Nanobody variants against a RelE/ParE family toxin

The target was a type II toxin-antitoxin system RelE/ParE family toxin.

Target sequence: MIQSFGDKETERIFSRQGSRKLPKAVQRIALRKLALLDAADSLKDLVLPPGNRLEQLSGDRAGQHSIRINDQWRICFRWSNGDAYDVEIVDYH

Starting nanobody, numbered sequentially along the chain: QLQLVESGGGLVQAGGSMRLSCAASRNIADDVMGWHRQAPGKQRELVAKILFVASSHADSVKGRFTISRDNTKNTVYLQMNSLKVEDTAVYYCAAFDPRLGRDYWGQGTQVTVSS

Structure prediction before any mutation:
């Protein structure tokens, strides 16, 4: 389940309040991916569908994972004991 | 519009098992499906949710309750094992459609666990 957010815009999108900072098409896909992340008990639950492209991050985001929204946007998060922390929609442009 | 109809509730002895069903009026493969419960004098609480292959359960029911679905029947289930008197509540089927940002609720089914 999602336990915390890394920024206010991600929290607003998950809470169905919307954001003026992200394209609406991105927000619709992000809400669906966040709903999947919140329903998951294990990282294995996120391997499907394969379009998620679940990966472990490195460098400045070491200790995080990401799932894909599209070619430009991803959801980054930390995973601990069946829960997601610091959940953030990130522009990988 | 989505309609949700729960069934399978009733009276059961403590330690017993029961399965709740929730029939949906349309395909629910893309909805977040869930079960909530409300005991007398308490707030409604999440019991379990499922989306695609991902599912999660409240700590109070982990290892005893299992949410599942059959997409060919547009139906969601709650298998309840090792029932306790504390599980006595009205159980509600819920759907969240992330495409529309809308919630849908069933009318509820009573589950009563006697000692």
């Amino acid at each position: 389940m999602i336990q915390s957010f890394g920024d206010k815009e991600t929290e607003r999108i998950f809470s169905r309040q919307g954001s003026r900072k992200l394209p609406k098409a991105v927000q619709r896909i992000a809400l669906r991916k966040l709903a999947l992340l919140d329903a998951a008990d294990s990282l294995k639950d996120l391997v499907l569908p394969p379009g998620n492209r679940l990966e472990q991050l490195s460098g400045d985001r070491a200790g995080q994972h990401s799932i894909r929204i599209n070619d430009q946007w991803r959801i980054c998060f930390r995973w601990s004991n069946g829960d997601a922390y610091d959940v953030e929609i990130v522009d990988y442009h | 519009q989505l309609q949700l109809v729960e069934s399978g509730g009733g009276l059961v002895q403590a330690g017993g098992s029961m399965r709740l069903s929730c029939a949906a009026s349309r395909n629910i493969a893309d909805d977040v499906m869930g079960w909530h419960r409300q005991a007398p004098g308490k707030q409604r609480e999440l019991v379990a949710k499922i989306l695609f292959v991902a599912s999660s359960h409240a700590d109070s029911v982990k290892g005893r309750f299992t949410i599942s679905r059959d997409n060919t029947k547009n139906t969601v289930y709650l298998q309840m094992n090792s029932l306790k008197v504390e599980d006595t509540a009205v159980y509600y089927c819920a759907a969240f459609d992330p495409r529309l940002g809308r919630d849908y609720w069933g009318q509820g089914t009573q589950v009563t666990v006697s000692s």

All structures and changes in binding described here came from prediction, and none was measured.

1. The first round swapped the binder's Arg102 to Tyr in CDR3, where the arginine had no lasting contact with the target. Predicted binding was far weaker than for the starting design, which remained the parent. The model could not place the variant with confidence, and the contacts did not explain why this position mattered.

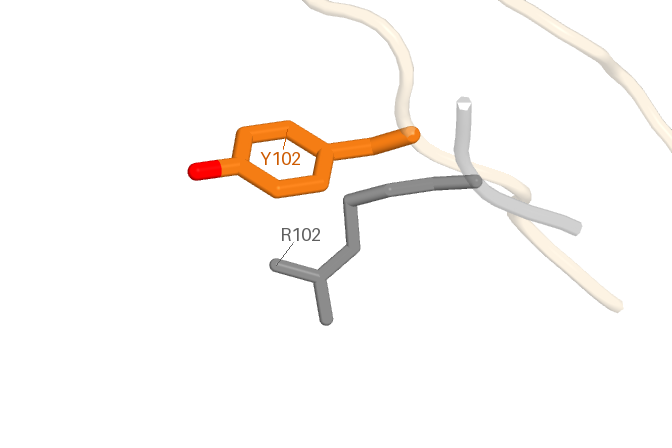
Arg102 to Tyr, with the old side chain gray and the new one orange; target residues, blue in close-ups, are too distant to appear here. The close-ups each come from a single predicted structure, whose polar contacts are dashed; a bond that most other predictions lack is treated as absent in the text.

2. Arg102 to Tyr was next paired with Asp30 to Glu in CDR1, where the aspartate formed a salt bridge with the target's Arg32. Computed binding again went down sharply, and no reliable complex emerged. The tyrosine alone had done as much, so the round said little about the longer acid.

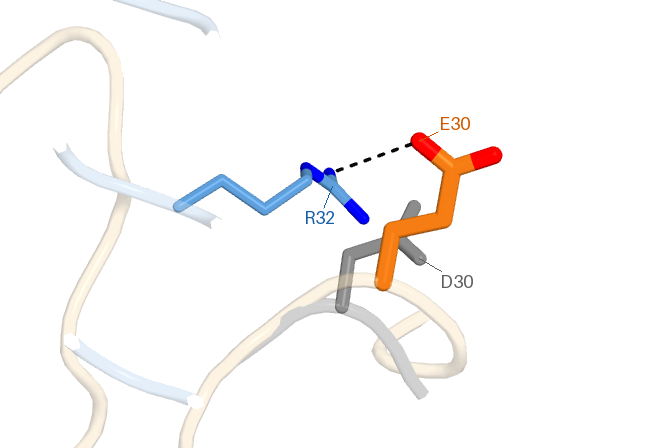
Asp30 to Glu, beside target Arg32.

3. Two swaps were made in CDR2, Ala54 to Tyr and Ser56 to Leu. Ala54 lay against target Ala39, Ala40 and Asp45, while Ser56 touched target Met1 and shared a backbone hydrogen bond with Ala39. By the model, the variant was much less likely to bind. It had no dependable placement, perhaps because larger side chains could not fit where the two backbones met.

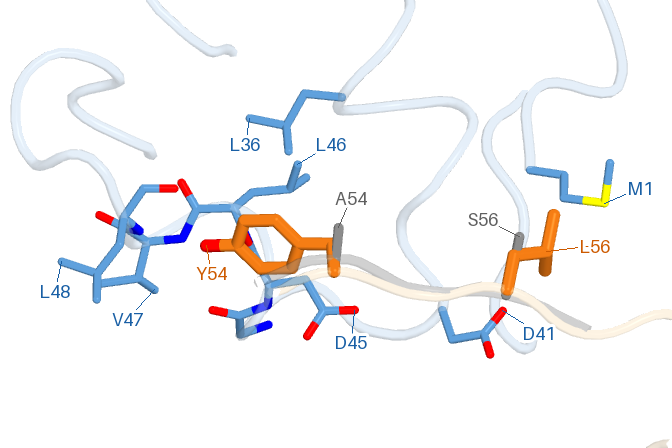
Ala54 to Tyr and Ser56 to Leu, overlaid on the parent's pose, with target residues including Met1, Leu36 and Asp45.

4. This round combined Ser55 to Gly in CDR2 with Gly101 to Tyr in CDR3. The serine's backbone was hydrogen-bonded to that of target Ala39, and the glycine grazed target Arg16. The predicted effect was strongly negative, with the binder's position left uncertain. Adding one glycine and removing another may have altered either loop's shape.

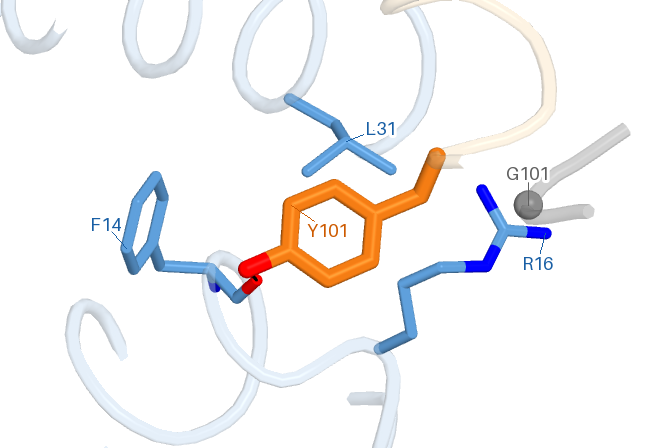
Gly101 to Tyr, near target Phe14, Arg16 and Leu31.

5. Ser56 to Ala came with Arg99 to Asp in CDR3. The serine met target Met1 and the Ala39 backbone, whereas the arginine had no consistent partner. Predicted binding was far stronger, and this variant became the parent. Ala56 kept both contacts and also rested against Ala39, while Asp99 formed a salt bridge with target Arg32. A snug methyl group and a reversal of charge near an arginine were both plausible gains, though their shares were not separated.

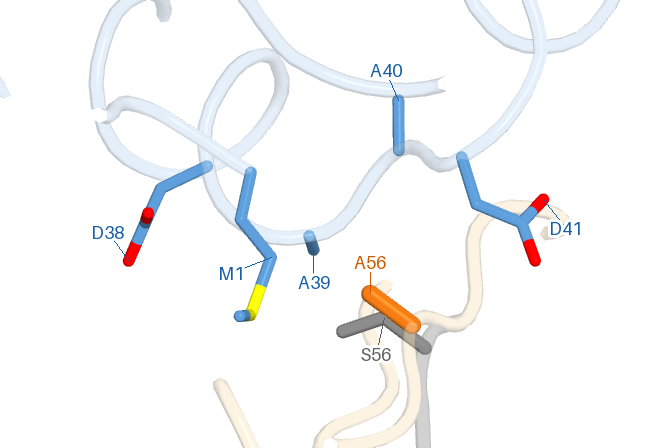
Ser56 to Ala, with target Met1 and Asp38 through Asp41.

6. In CDR2, Lys49 to Tyr was joined by Val53 to Ser. The lysine made a salt bridge with target Asp38 and leaned on Ala39, and the valine brushed target Asp45. Computed binding fell steeply, and the model found no convincing arrangement. Losing the charge pair was a likely cause, but the serine could have contributed.

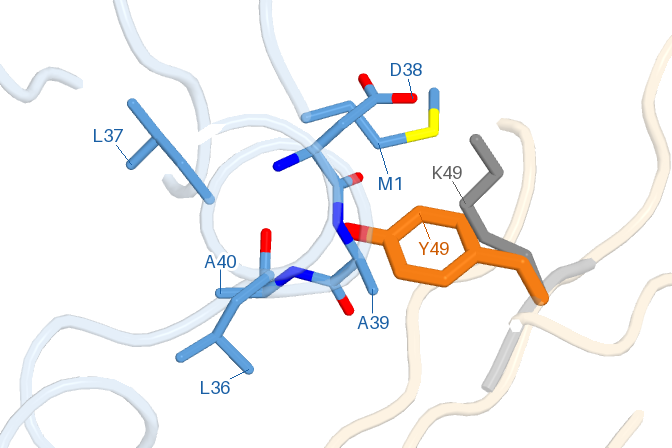
Lys49 to Tyr, overlaid on the parent's pose, with target residues including Asp38 and Ala39.

7. The next swaps were Phe52 to Leu in CDR2 and Gly101 to Leu in CDR3. The old residues only just reached target Leu36 and Arg16, respectively. The pair was predicted to boost binding, and both were carried forward. Leu52 settled against Leu36, while Leu101 made only glancing contact with target Arg16 and Leu31. Better hydrophobic packing on the target helix may have helped, although neither swap was tested alone.

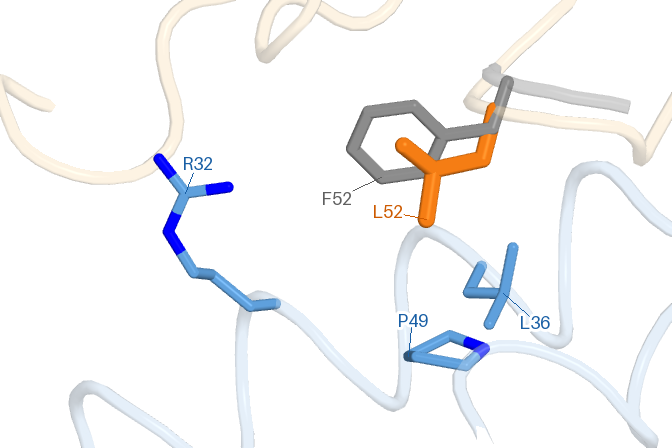
Phe52 to Leu, with target Arg32, Leu36 and Pro49.

8. Ser55 to Trp changed a binder residue whose contact was its backbone hydrogen bond to target Ala39. The model rated the variant far less likely to bind and could not settle on a complex. Such a bond needs no particular side chain, so the bulky indole may have disturbed the loop around it.

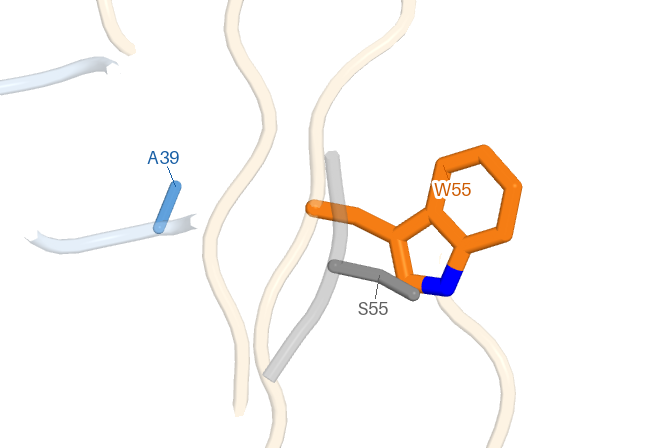
Ser55 to Trp, beside target Ala39.

9. Ala56 to Gly removed the methyl group from a binder residue that touched target Met1 and Ala39 and bonded to the Ala39 backbone. Computed binding was about the same, and the parent was kept. Gly56 lost the packing but retained the bond, and the binder's His57 gained a backbone hydrogen bond to target Asp41, possibly in compensation.

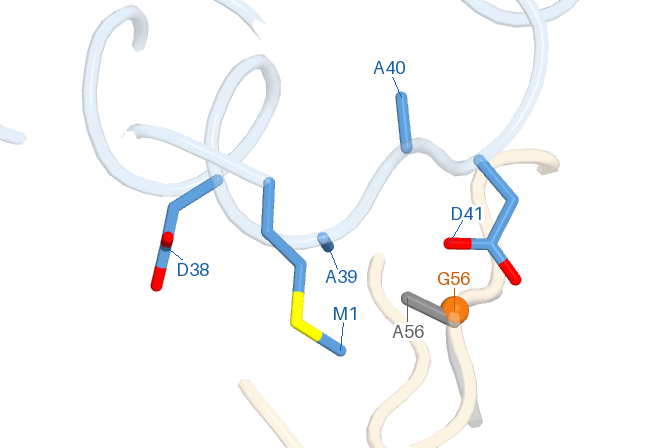
Ala56 to Gly, with target Met1 and Asp38 through Asp41.

10. Leu51 to His in CDR2 was combined with Asp99 to Tyr. The leucine sat on target Ala35 and Leu36, and the aspartate paired with target Arg32. Predicted binding was much weaker. His51 kept only Leu36, and Tyr99 gave up the salt bridge for a faint touch on target Arg28. The binder's Phe96 and Leu101 gained packing, but its Leu52 and Ala54 lost some. A polar ring on a nonpolar patch and the missing charge could each have been responsible.

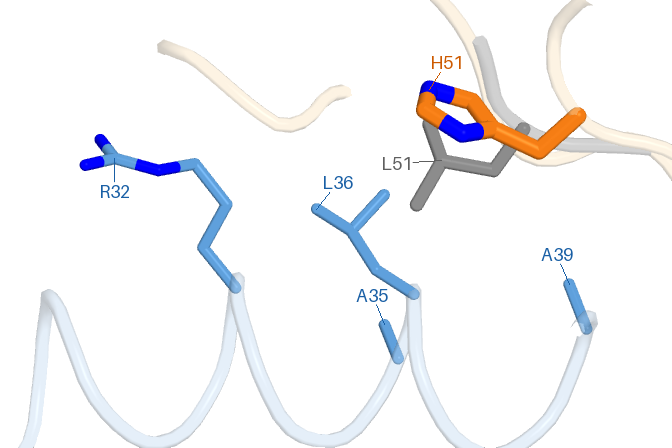
Leu51 to His, with target Arg32, Ala35, Leu36 and Ala39.

11. Ala54 to Val was tried with Phe96 to Gln in CDR3. The alanine was nestled against target Ala39, Ala40 and Asp45, and the phenylalanine lay on target Arg16. Together they were predicted to diminish binding greatly, leaving no trustworthy structure. Branched valine may have crowded the alanine's site, though this round alone could not assign the loss.

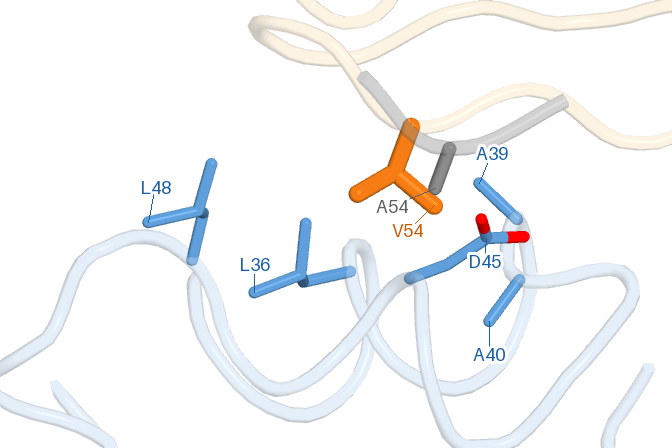
Ala54 to Val, with target residues including Ala39, Ala40 and Asp45.

12. Leu51 to Trp enlarged the binder side chain covering target Ala35 and Leu36. Computed binding went far down. Trp51 reached target Leu36 and Pro49 but left Ala35. Although the binder's Leu101 picked up target Arg28, Leu52 came off Leu36, Ala54 came off Ala39, and Ala56 lost its backbone hydrogen bond. The indole seemed to have wedged CDR2 away from the target.

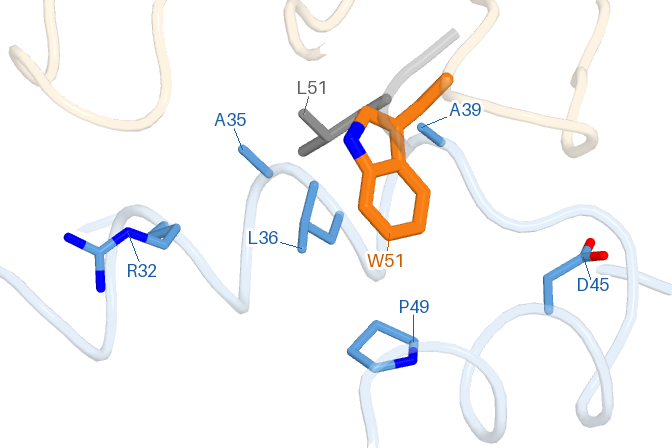
Leu51 to Trp, with target residues including Ala35, Leu36 and Pro49.

13. Phe96 to Gln returned alongside Asp103 to Leu. Both CDR3 residues engaged target Arg16, the first by packing and the second through a salt bridge. Predicted binding was essentially unchanged, so the parent stayed. Neither new residue held a contact, and the binder's Asp99 lost its bridge to target Arg32. Its His57 and Lys62, however, gained hydrogen bonding and a salt bridge, respectively, to target Asp41, which may have offset the losses. Tolerance of Gln96 here pointed to Val54 as the likelier problem in round 11.

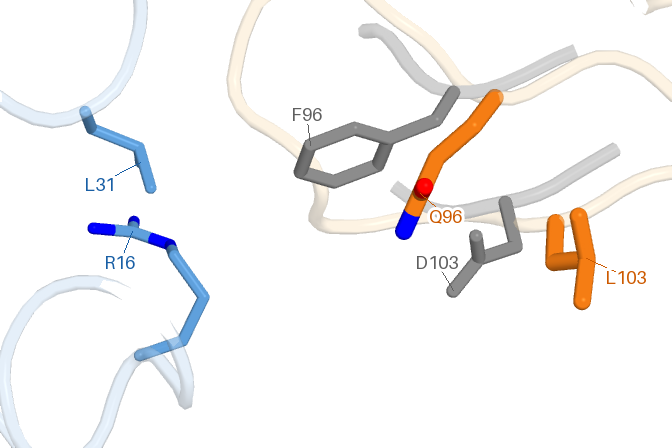
Phe96 to Gln and Asp103 to Leu, with target Arg16 and Leu31.

14. Leu51 to Phe put another ring in place of the binder leucine on target Ala35 and Leu36. By the model, this variant was more likely to bind, and it became the parent. Phe51 kept both contacts and extended to target Arg32, with which the binder's Asp30 regained a salt bridge that had lapsed. The phenyl ring probably filled the patch more fully than leucine, without histidine's polarity or tryptophan's bulk.

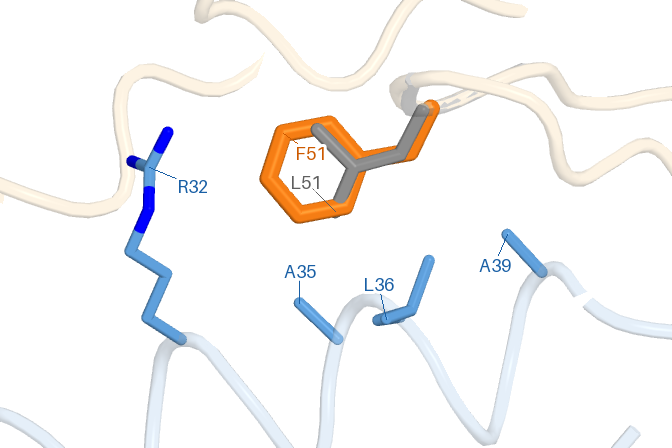
Leu51 to Phe, with target Arg32, Ala35, Leu36 and Ala39.

15. Ser55 to Phe and Phe96 to Thr altered residues that bonded to the target's Ala39 backbone and rested on its Arg16, respectively. The predicted effect was negative. Phe55 preserved the bond, Thr96 scarcely reached Arg16, and the binder's Leu100 gained contacts with target Arg16, Leu31 and Arg32. Meanwhile, the binder lost its Asp30 salt bridge and its packing through Leu52 and Val53, suggesting a shift toward CDR3 that cost more than it returned.

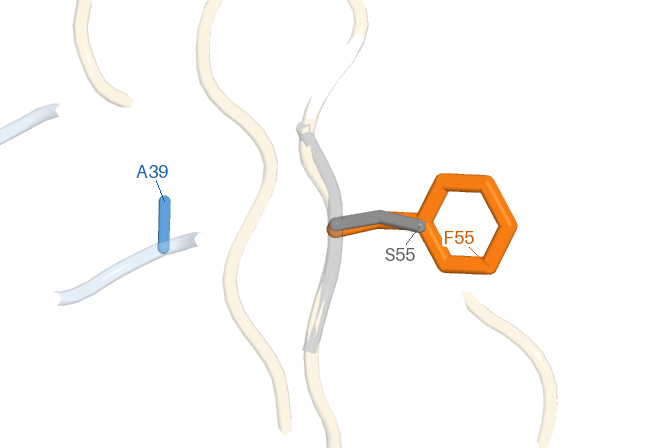
Ser55 to Phe, beside target Ala39.

16. Lys49 to Phe was paired with Ala54 to Asp. The lysine bridged to target Asp38 and touched Ala39, while the alanine fitted against target Ala39, Ala40 and Asp45. Predicted binding was far weaker, with no credible docking. Both swaps made the binder more negative opposite acidic target residues, so lost attraction, repulsion and crowding were all possible causes.

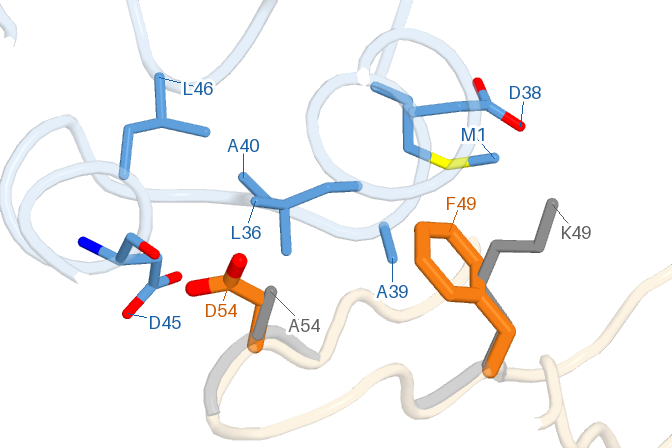
Lys49 to Phe and Ala54 to Asp, overlaid on the parent's pose, with target residues including Asp38, Ala39 and Asp45.

17. Leu101 to Phe changed a CDR3 residue that skimmed target Arg16 and Leu31. Computed binding went down. Phe101 lay more firmly on Leu31, but the binder's framework residue Leu46 lost contact with target Met1. The ring may have tilted the binder, trading a local gain for a loss elsewhere.

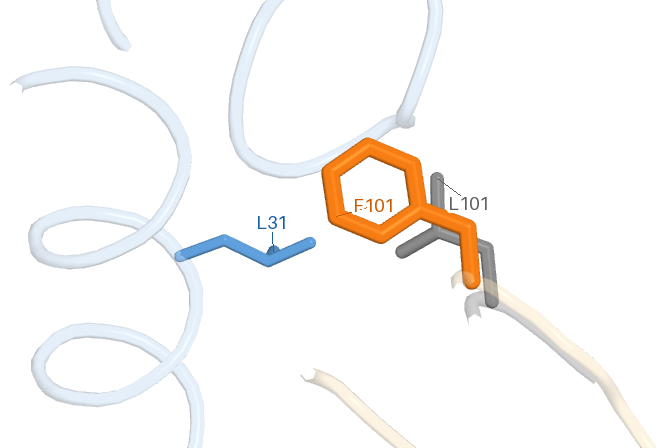
Leu101 to Phe, beside target Leu31.

18. Asp30 to Gln came with Ser55 to Arg. The aspartate was paired with target Arg32, and the serine with the backbone of target Ala39. The predicted effect was about neutral, and neither swap was kept. Gln30 replaced the salt bridge with a hydrogen bond, and Arg55 maintained the backbone bond. A neutral partner may have sufficed because the binder's Asp99 still supplied a countercharge to Arg32.

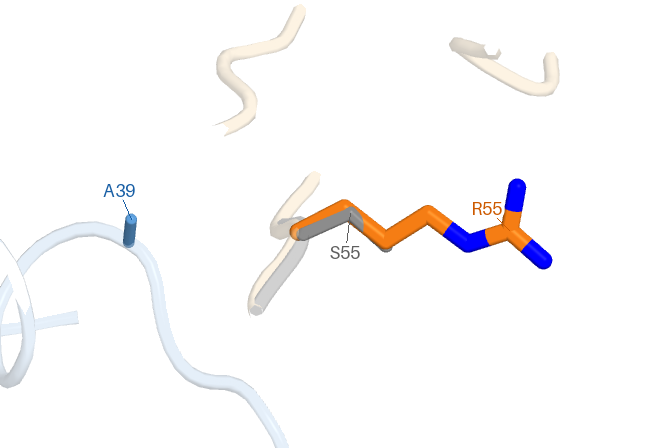
Ser55 to Arg, beside target Ala39.

19. Ala54 to Trp was made alone, at the binder position facing target Ala39, Ala40 and Asp45. It was predicted to diminish binding severely, and the complex could not be modelled with confidence. As with tyrosine, valine and aspartate there, the simplest reading was a lack of room.

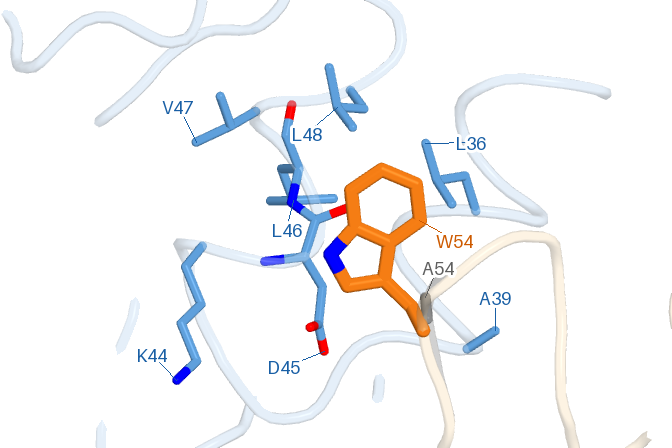
Ala54 to Trp, overlaid on the parent's pose, with target residues including Leu36, Ala39 and Asp45.

The best design came from round 14, with predicted binding far stronger than at the start and a confidently modelled interface. It carried Leu51 to Phe, Phe52 to Leu, Ser56 to Ala, Arg99 to Asp and Gly101 to Leu.

Final sequence: QLQLVESGGGLVQAGGSMRLSCAASRNIADDVMGWHRQAPGKQRELVAKIFLVASAHADSVKGRFTISRDNTKNTVYLQMNSLKVEDTAVYYCAAFDPDLLRDYWGQGTQVTVSS

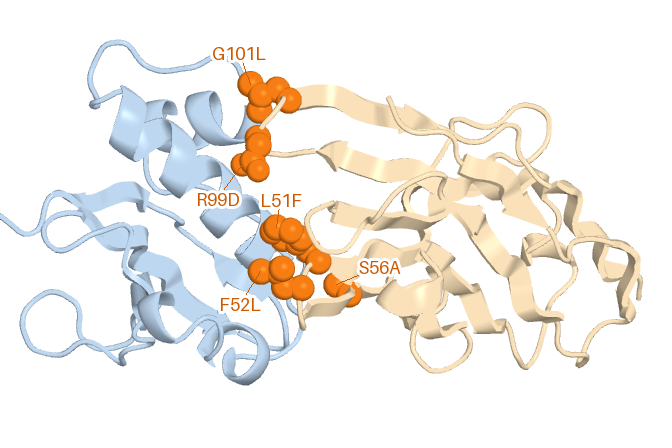
The whole final complex, with the target pale blue, the binder pale orange and side chains that differ from the start as orange spheres.

The predictions favored a binder whose CDR2 lay close against the target from Ala35 to Ala40. That meant Phe51 on target Arg32, Ala35 and Leu36, Leu52 on Leu36, and a positive Lys49 opposite target Asp38, although the lysine was only replaced in paired swaps. Small residues suited the closest approach, with alanine at binder position 54 and alanine or glycine at 56. Positions 55 and 56 held target Ala39 through their backbones, and 55 accepted serine or arginine.

Outside CDR2, the model favored acidic or polar partners for target Arg32, with aspartate at binder position 99 and aspartate or glutamine at 30. The binder's Phe96 and Asp103 engaged target Arg16 but could be replaced together at little predicted cost. The predictions argued against enlarging binder position 54, tryptophan at 51 or 55, and aromatic residues at 49, 101 or 102.